# Grease, Charge and a Strand: Mutations Against an ACT Domain-Containing Protein

How does a small protein hold on to a surface that asks for three things at once? One target helix offers leucines with charged residues between them. Beside it runs a strand whose backbone can pair with another strand. Further along, arginines wait for acidic partners. The target is an ACT domain-containing protein from Azotobacter chroococcum, and the binder is a 94-residue minibinder. Every structure and every effect on binding described here comes from a prediction model; none was measured at the bench.

Target sequence: MRIKILCQNRVGLLRDILDLLLESGVDVVRGEVGGEQGEAIYLACPDLVDQQLQALMPRLKGIGGVSEVEPLPGERRCGDADALPGGFSLDGSLGEIVGRFEKAVLQRLLGEYPSSRLLARRLGVSHTTIANKLRQHGLGRE

Starting design: SRLKKRYEKQTEKFLKKHPGIKLKDEEFDEKKGEYEIDLEDKKGNILTILVEERLEKKKKKKKKKRRRVLFKFERSSPKFLRDSAELVDIFFNN

Here is the predicted structure of the unmutated complex.
């Protein structure tokens, strides 16, 4: 599960949040501190489920600076229910089908992994390979 | 650049404070304003941190600077995660 924490950011806020999650047996594999003024912290917690989040909610909201904690259900869903399989056309050669799927994967992941190094590590390939593929698909802004 | 030098100095201070963590890789993209590092602890756990500095133009107003810090663990431990949160805080709050 991914969660969004609305907050007034302060020194030590991220650490306090992570301490609580770790104390409760919740692993964190990635995150982001952002928003226009640091008011949003996004955490990816792969083993966190809804009932566990609800049990932790009062303690999370009790951390100084935290105002809301929201689950982010959309990020875990791949593809659209309107298209099969995986939401893409099967028209054309195998190379054309794979190429369209590859572009869609890269385009979607660039939002969370905006550098070729991060994207390459996420996808298990060299960053040179990813840079070439981004350029090939017209996504080469890196 | 002053931004590159600032991030590199912050990373160096962090590494001195945490001798069990080493810098595996470091990169600054001048065109994108992006600073990226890989950290490794004694157990071989890897953390990547990316700092984005972007200038946003709001209509005819002056540019507004926006910062975003992303982090990703391949594998982590409680200590590595807590120590790394310190650096993420430093980068964001600068």
């Amino acid at each position: 599960m991914r969660i969004k924490i609305l907050c007034q950011n302060r020194v030590g806020l991220l650490r306090d949040i992570l301490d609580l999650l770790l104390e409760s047996g919740v692993d964190v594999v990635r995150g982001e501190v952002g928003g226009e003024q640091g008011e949003a912290i996004y955490l990816a917690c792969p083993d966190l489920v809804d009932q566990q989040l609800q049990a932790l909610m009062p303690r999370l909201k009790g951390i100084g600076g935290v105002s809301e904690v929201e689950p982010l259900p959309g990020e875990r869903r791949c593809g659209d229910a309107d298209a099969l399989p995986g939401g893409f056309s099967l028209d054309g050669s195998l190379g054309e089908i794979v190429g369209r799927f590859e572009k869609a994967v890269l385009q979607r992941l660039l939002g969370e992994y905006p550098s070729s190094r991060l994207l390459a590590r996420r996808l298990g390939v060299s960053h040179t390979t990813i840079a070439n593929k981004l350029r090939q698909h017209g996504l080469g802004r890196e | 650049s002053r931004l590159k030098k600032r991030y590199e100095k912050q990373t160096e201070k962090f590494l001195k404070k945490h001798p069990g963590i080493k810098l595996k890789d470091e990169e600054f993209d001048e065109k994108k304003g992006e600073y990226e590092i890989d950290l490794e602890d004694k157990k071989g756990n890897i953390l990547t941190i990316l700092v984005e500095e972007r200038l946003e133009k709001k209509k005819k107003k002056k540019k507004k600077k926006r910062r975003r810090v992303l982090f990703k663990f391949e594998r982590s431990s409680p200590k590595f995660l807590r120590d790394s949160a310190e650096l993420v805080d430093i980068f964001f709050n600068n």

On the target, the leucines are L14, L18 and L22, the strand runs from V29 to V33, and the arginines include R117 and R121. In the starting model, the binder's strand 4 pairs with the target strand, its helix 2 lies against the leucines, and acids on strands 1 and 2 face R117. Each trial changes the best design so far, which at first is the starting design.

## 1. E36S/F71T/L81F

What happens when strand 2 swaps an acid for serine, strand 4 swaps an aromatic for threonine, and helix 2 swaps leucine for phenylalanine?

Prediction: the triple mutant scores far below the starting design, which stays the best. Before the change, E36 pairs with the target's R117, F71 lies against L14, R30 and G31, and L81 covers L18, L22 and V28. Afterwards the model settles on no reliable arrangement, so there are no new contacts to read. Serine's lack of charge may matter opposite R117, but the three mutations cannot be separated.

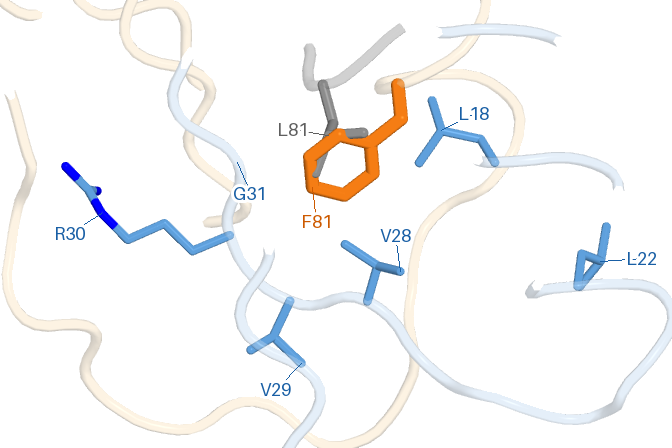
Close-up of L81F, with the old side chain gray, the new one orange and the target's L18, L22, V28, V29, R30 and G31 blue. Only one of the repeated predictions is pictured each time, with dashes for its possible hydrogen bonds; some don't hold up in repeat predictions, and the text doesn't count them.

## 2. K64R

In a binder loop, does it matter which basic residue sits at position 64?

Prediction: K64R outperforms the starting design in silico and is carried forward. The contacts don't say why. K64 only grazes the target's Q37, and R64 has no lasting contact at all. Elsewhere, the model even loses the salt bridge between the binder's E27 and the target's R117.

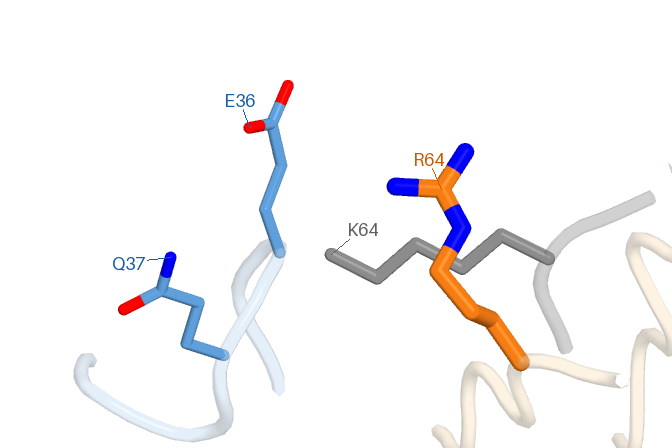
Close-up of K64R, with the target's E36 and Q37.

## 3. F71V/S76P/F92Y

Can strand 4 do with a smaller greasy residue at 71, while a loop serine becomes proline and a phenylalanine near the end of helix 2 gains a hydroxyl?

Prediction: the modelled interface deteriorates sharply, and the best design so far is unchanged. V71 keeps the backbone hydrogen bond with the target's G31 but loses the side-chain packing on L14 and R30. Y92 still rests on N9 and V33, trading G38 for G34, and position 76 touches nothing before or after. Valine's smaller size may leave the surface near L14 less well covered, though the trial cannot isolate it.

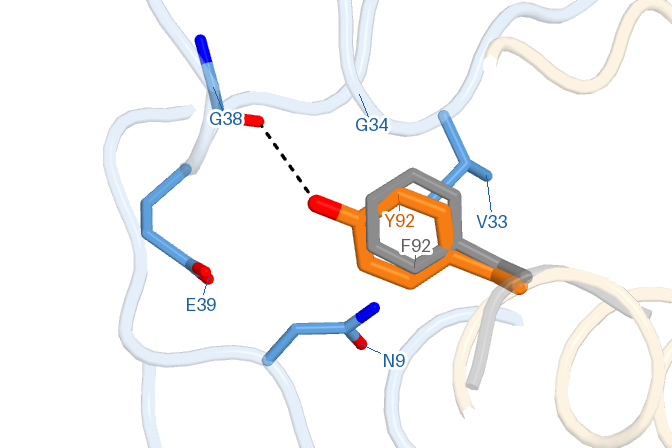
Close-up of F92Y, with the old binder laid onto the new pose and the target's N9, V33, G34, G38 and E39.

## 4. R68Y/A85E

What if strand 4 gives up a positive charge for an aromatic ring, while helix 2 replaces a small alanine with glutamate?

Prediction: this pair is predicted to bind far worse, and it is dropped. R68 had a salt bridge with the target's E32; Y68 packs on E32, G34 and G35 instead, and the binder's R54 takes up a salt bridge with E32. E85 gains one with R15 while still lying against L14 and L18. More contacts, then, but a much lower rank. Perhaps a charged side chain beside leucines costs more than its new partner repays.

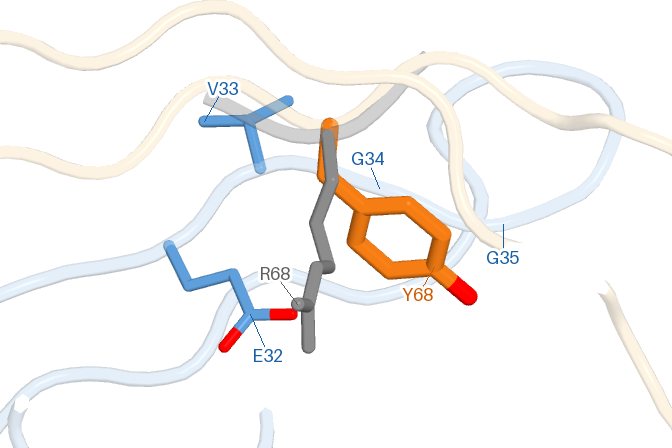
Close-up of R68Y, with the old binder laid onto the new pose and the target's E32, V33, G34 and G35.

## 5. F71I/K72E

Two neighbours on strand 4 change together: an aromatic becomes a branched aliphatic, and a base becomes an acid. Does the strand tolerate it?

Prediction: the double mutant underperforms the best design so far by a wide margin in silico. F71 had packed on the target's L14, R30 and G31, and K72 on R30. With both replaced, the model finds no trustworthy pose. An acid near R30 looks reasonable by charge alone, so that simple rule doesn't explain the result. Isoleucine does lack phenylalanine's aromatic ring, which may contribute.

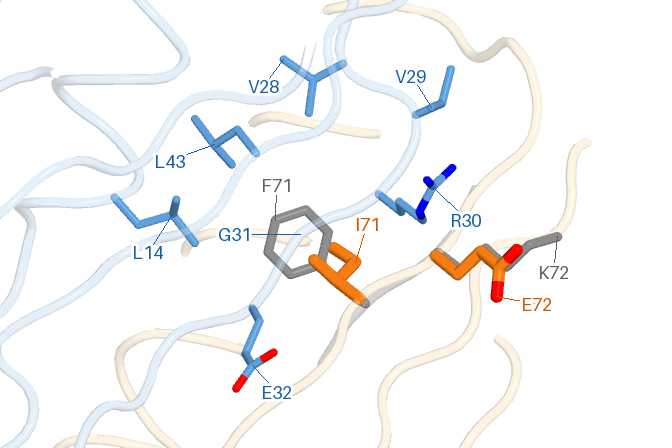
Close-up of K72E and F71I, with the variant laid onto the earlier design's pose and the target's L14, V28, V29, R30, G31, E32 and L43.

## 6. R68M

Now position 68 on strand 4 changes alone. Can a flexible, uncharged methionine replace arginine?

Prediction: R68M scores below the best design so far. The arginine's packing and salt bridge with the target's E32 disappear, and M68 lies against G34 instead. The binder's S76 gains a hydrogen bond to D27. The likeliest reason is charge: methionine cannot answer an acid.

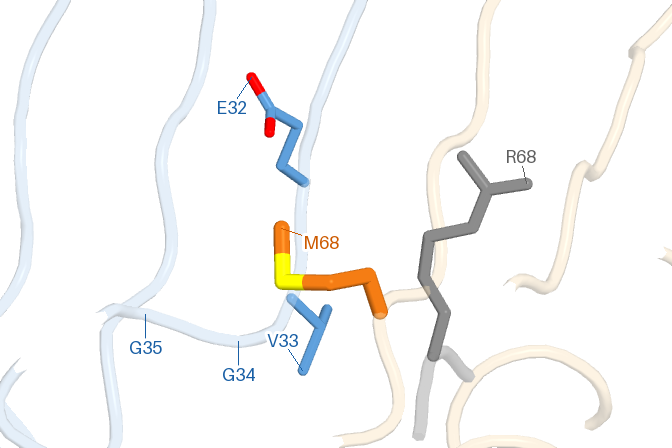
Close-up of R68M, with the target's E32, V33, G34 and G35.

## 7. R67M/P78L

Does more grease help when a loop arginine becomes methionine and a helix 2 proline becomes leucine?

Prediction: the modelled interface deteriorates, and neither mutation is kept. Position 67 stays at the margin, near the target's V33 and G34, whichever residue it holds. L78 actually makes fuller contact than P78 did, reaching D19 as well as L22. The binder's N93 loses its packing on V11, but these contacts don't clearly account for the drop.

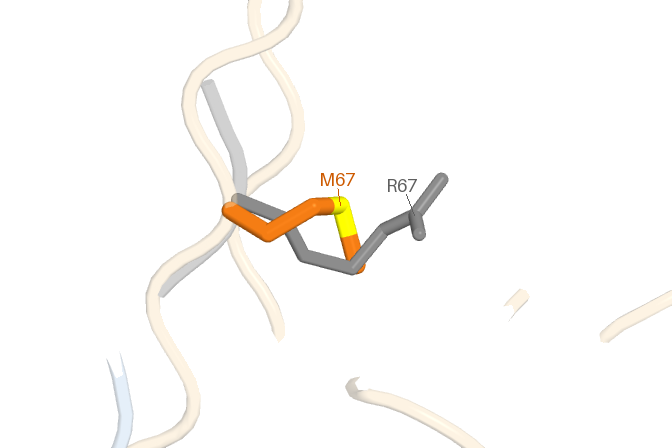
Close-up of R67M, with the old binder laid onto the new pose and no target residue close enough to be drawn.

## 8. A85D/D89W

On helix 2, what if an acid arrives at 85 while the acid at 89 gives way to a large aromatic?

Prediction: the pair is predicted to bind worse, so the best design so far stands. D85 now hydrogen-bonds to the target backbone at G12, L14 and R15. W89 gives up D89's hydrogen bond to the backbone of G12 and packs on N9, R10 and V11. Nearby, F92 loses N9 and N93 loses V11, although F71 gains E32 and L43. Tryptophan lacks the carboxylate that served D89, a plausible cost, but A85D changed too.

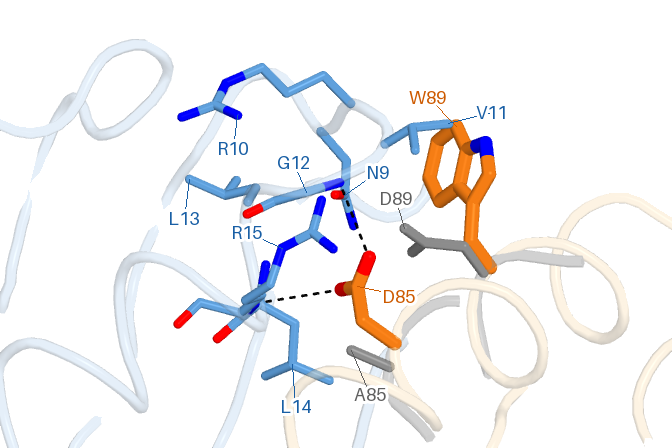
Close-up of A85D and D89W, with the old binder laid onto the new pose and the target's N9, R10, V11, G12, L13, L14 and R15.

## 9. K24I

Strand 1 exchanges a lysine for isoleucine. Is position 24 part of the interface?

Prediction: K24I scores level with the best design so far, and it is not adopted. Neither residue has a lasting contact with the target, which fits the flat result. The salt bridge between the binder's E27 and the target's R117 returns in this model, without a visible gain in rank.

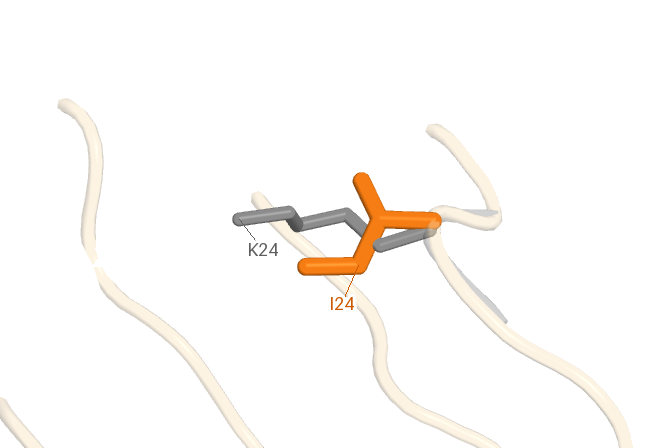
Close-up of K24I, with the old binder laid onto the new pose and no target residue close enough to be drawn.

## 10. K32Y/L81K

What if a loop lysine becomes tyrosine and, on helix 2, a leucine becomes lysine?

Prediction: the modelled interface improves, and both mutations are carried forward. Y32 now packs on the target's E142, where K32 had no lasting contact. L81 had covered L18, L22 and V28; K81 keeps L22, forms a salt bridge with D27 and hydrogen-bonds to the backbone of V28. The binder's D89 also gains hydrogen bonds to the backbone of L13 and L14. Lysine's charge suits D27, a likely help, but the pair shares the credit.

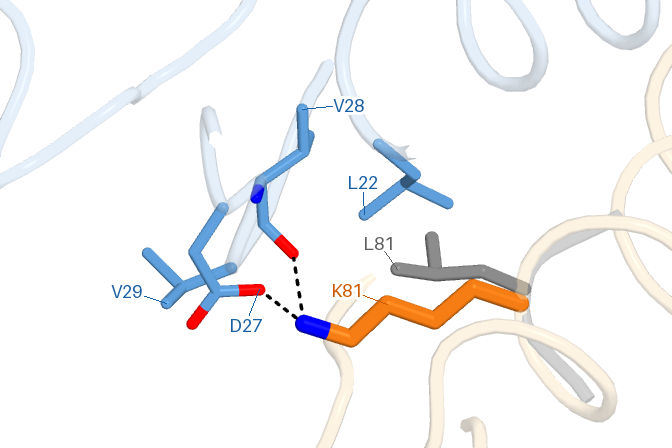
Close-up of L81K, with the old binder laid onto the new pose and the target's L22, D27, V28 and V29.

## 11. L70I/E86D

Both mutations look conservative: leucine to isoleucine on strand 4, glutamate to aspartate on helix 2. Are they small in effect?

Prediction: the double mutant scores far below the best design so far. I70 still packs on the target's E32, and D86 even gains a salt bridge with R15. But the pose shifts. The backbone bond to V33 passes from the binder's V69 to F71, and R68 loses E32. The disturbed strand pairing may outweigh the new charge pair; which mutation disturbs it is unknown.

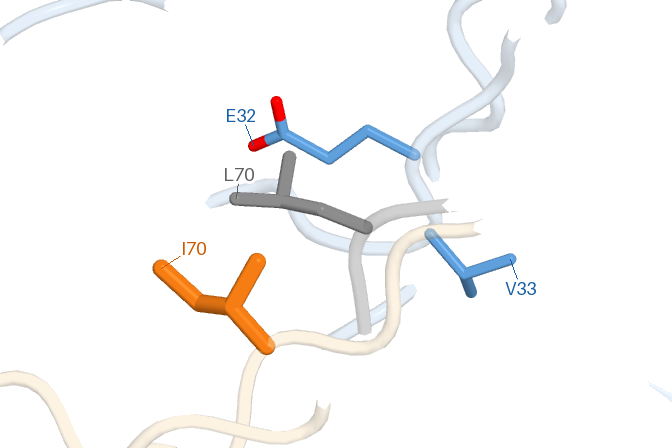
Close-up of L70I, with the old binder laid onto the new pose and the target's E32 and V33.

## 12. V51I/E52K/R75G

On strand 3, valine becomes isoleucine and an acid becomes a base, while a loop arginine becomes glycine. What should we expect?

Prediction: the triple mutant outperforms the best design so far in silico and takes its place. This is awkward to explain. E52 had a salt bridge with the target's R141, and K52 has no lasting contact. Positions 51 and 75 touch nothing before or after. The binder's F71 gains packing on E32, but the contacts neither explain the improvement nor divide the credit.

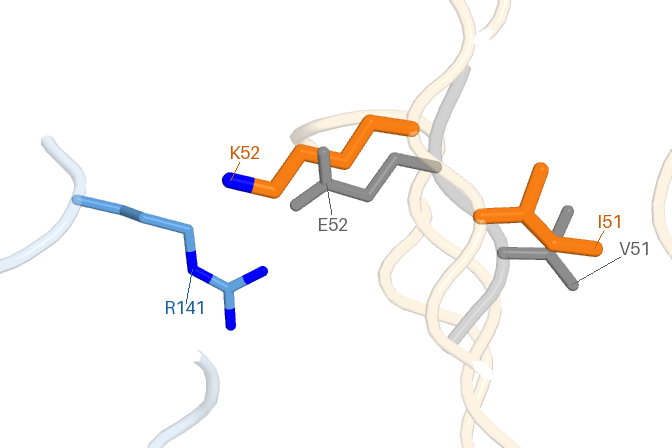
Close-up of E52K and V51I, with the target's R141.

## 13. D89E

Helix 2 keeps its negative charge at 89, but on a longer side chain. Is charge enough?

Prediction: D89E is predicted to bind worse, and aspartate stays. E89 retains the hydrogen bonds to the target backbone at G12, L13, L14 and R15, but loses the packing on V11. Elsewhere F73 lets go of L18 and N93 of R10. With charge unchanged, the extra length is the probable culprit.

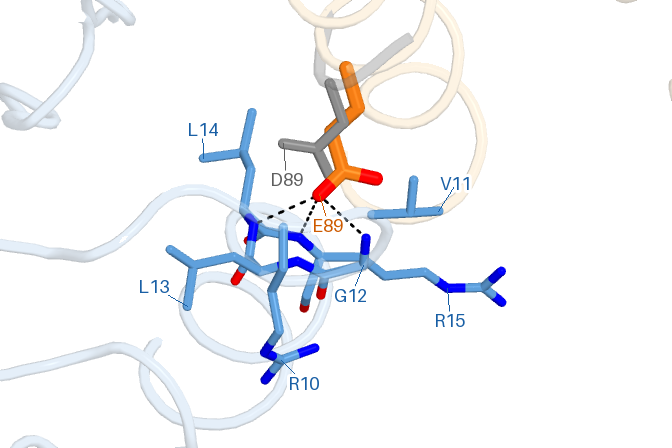
Close-up of D89E, with the target's R10, V11, G12, L13, L14 and R15.

## 14. R68I/F73T/A85G

Strand 4 loses a charge at 68 and an aromatic at 73, and helix 2 trims alanine to glycine. How much can be pared away?

Prediction: the modelled interface deteriorates badly, and nothing is kept. I68 packs on the target's E32 without the salt bridge, which R54 takes up. T73 holds its backbone bond with V29 but no longer reaches L18. G85 only skims L14, R15 and L18, where A85 packed on L14. Less greasy surface against the leucines may be the cost, though no single mutation can be blamed.

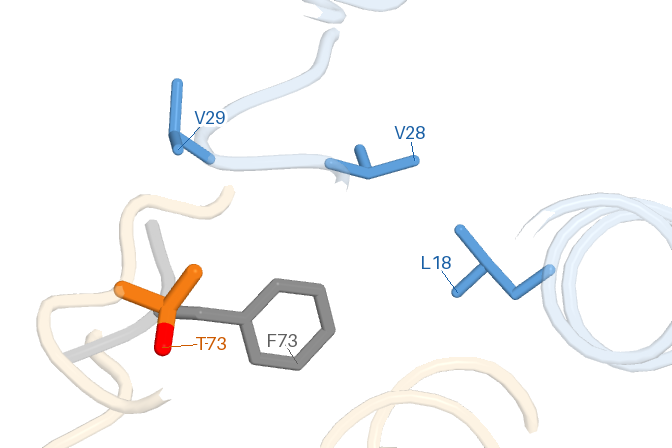
Close-up of F73T, with the target's L18, V28 and V29.

## 15. K72S/F73L/D83F

What if strand 4 takes serine at 72 and leucine at 73, while helix 2 swaps an acid for phenylalanine at 83?

Prediction: this combination underperforms by a large margin in silico. K72 sits near the like charge of the target's R30, yet packs on R30, Y113 and L118 and hydrogen-bonds to the backbone of E112; S72 moves to R121, bonding through its own backbone. L73 keeps V29 but loses L18. F83 loses the salt bridge with R15, as an uncharged ring must. That loss may weigh heavily, but three changes are tangled here.

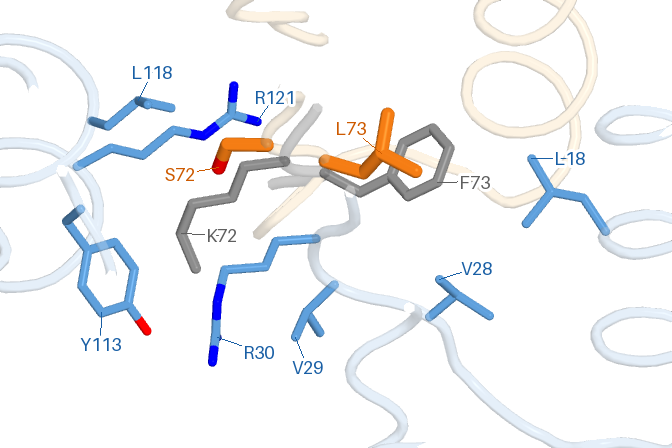
Close-up of K72S and F73L, with the target's L18, V28, V29, R30, Y113, L118 and R121.

## 16. R68Y

Position 68 on strand 4 is tested alone once more. Can tyrosine stand in for arginine?

Prediction: R68Y scores about the same as the best design so far, and arginine is retained. Y68 packs on the target's E32 but cannot form the salt bridge. The binder's R54 forms one instead, which may be why the exchange comes out even.

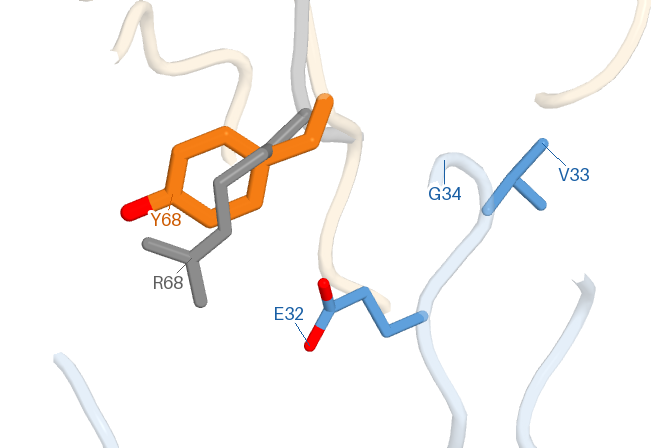
Close-up of R68Y, with the target's E32, V33 and G34.

## The overall best design

The best design is the one from trial 12. It carries K32Y, V51I, E52K, K64R, R75G and L81K, and it scores far above the starting design in silico.

Final design: SRLKKRYEKQTEKFLKKHPGIKLKDEEFDEKYGEYEIDLEDKKGNILTILIKERLEKKKKKKKRKRRRVLFKFEGSSPKFKRDSAELVDIFFNN

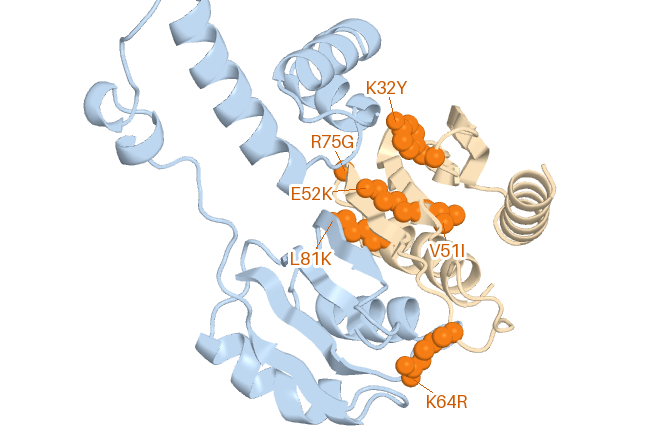
The whole final complex, with the target pale blue, the binder pale orange and the side chains that differ from the start as orange spheres.

## What this target wants from a binder

The predictions favor a strand 4 that pairs with the target's V29, G31 and V33 and carries large aromatics. Keep phenylalanine at 71, against L14, and at 73, against L18. Every smaller replacement there falls far behind, though always alongside other mutations.

On helix 2, they favor aspartate at 89 for the backbone around G12 to R15. Glutamate alone is worse, and tryptophan fails in company. Small alanine suits 85: glycine and both acids appear only in losing combinations. Lysine at 81 fits D27, with its credit shared, and an acid at 83 matches R15.

At 68, answer E32. Arginine does so directly, tyrosine is tolerated when tested alone, and methionine is worse. Acids at 25, 36 and 38 suit R117, though only 36 was changed, and in company.

Avoid trimming the aromatics, placing acids at 85, or assuming that conservative changes are harmless. Avoid, too, counting contacts as proof: some gains in rank came without any contact to explain them.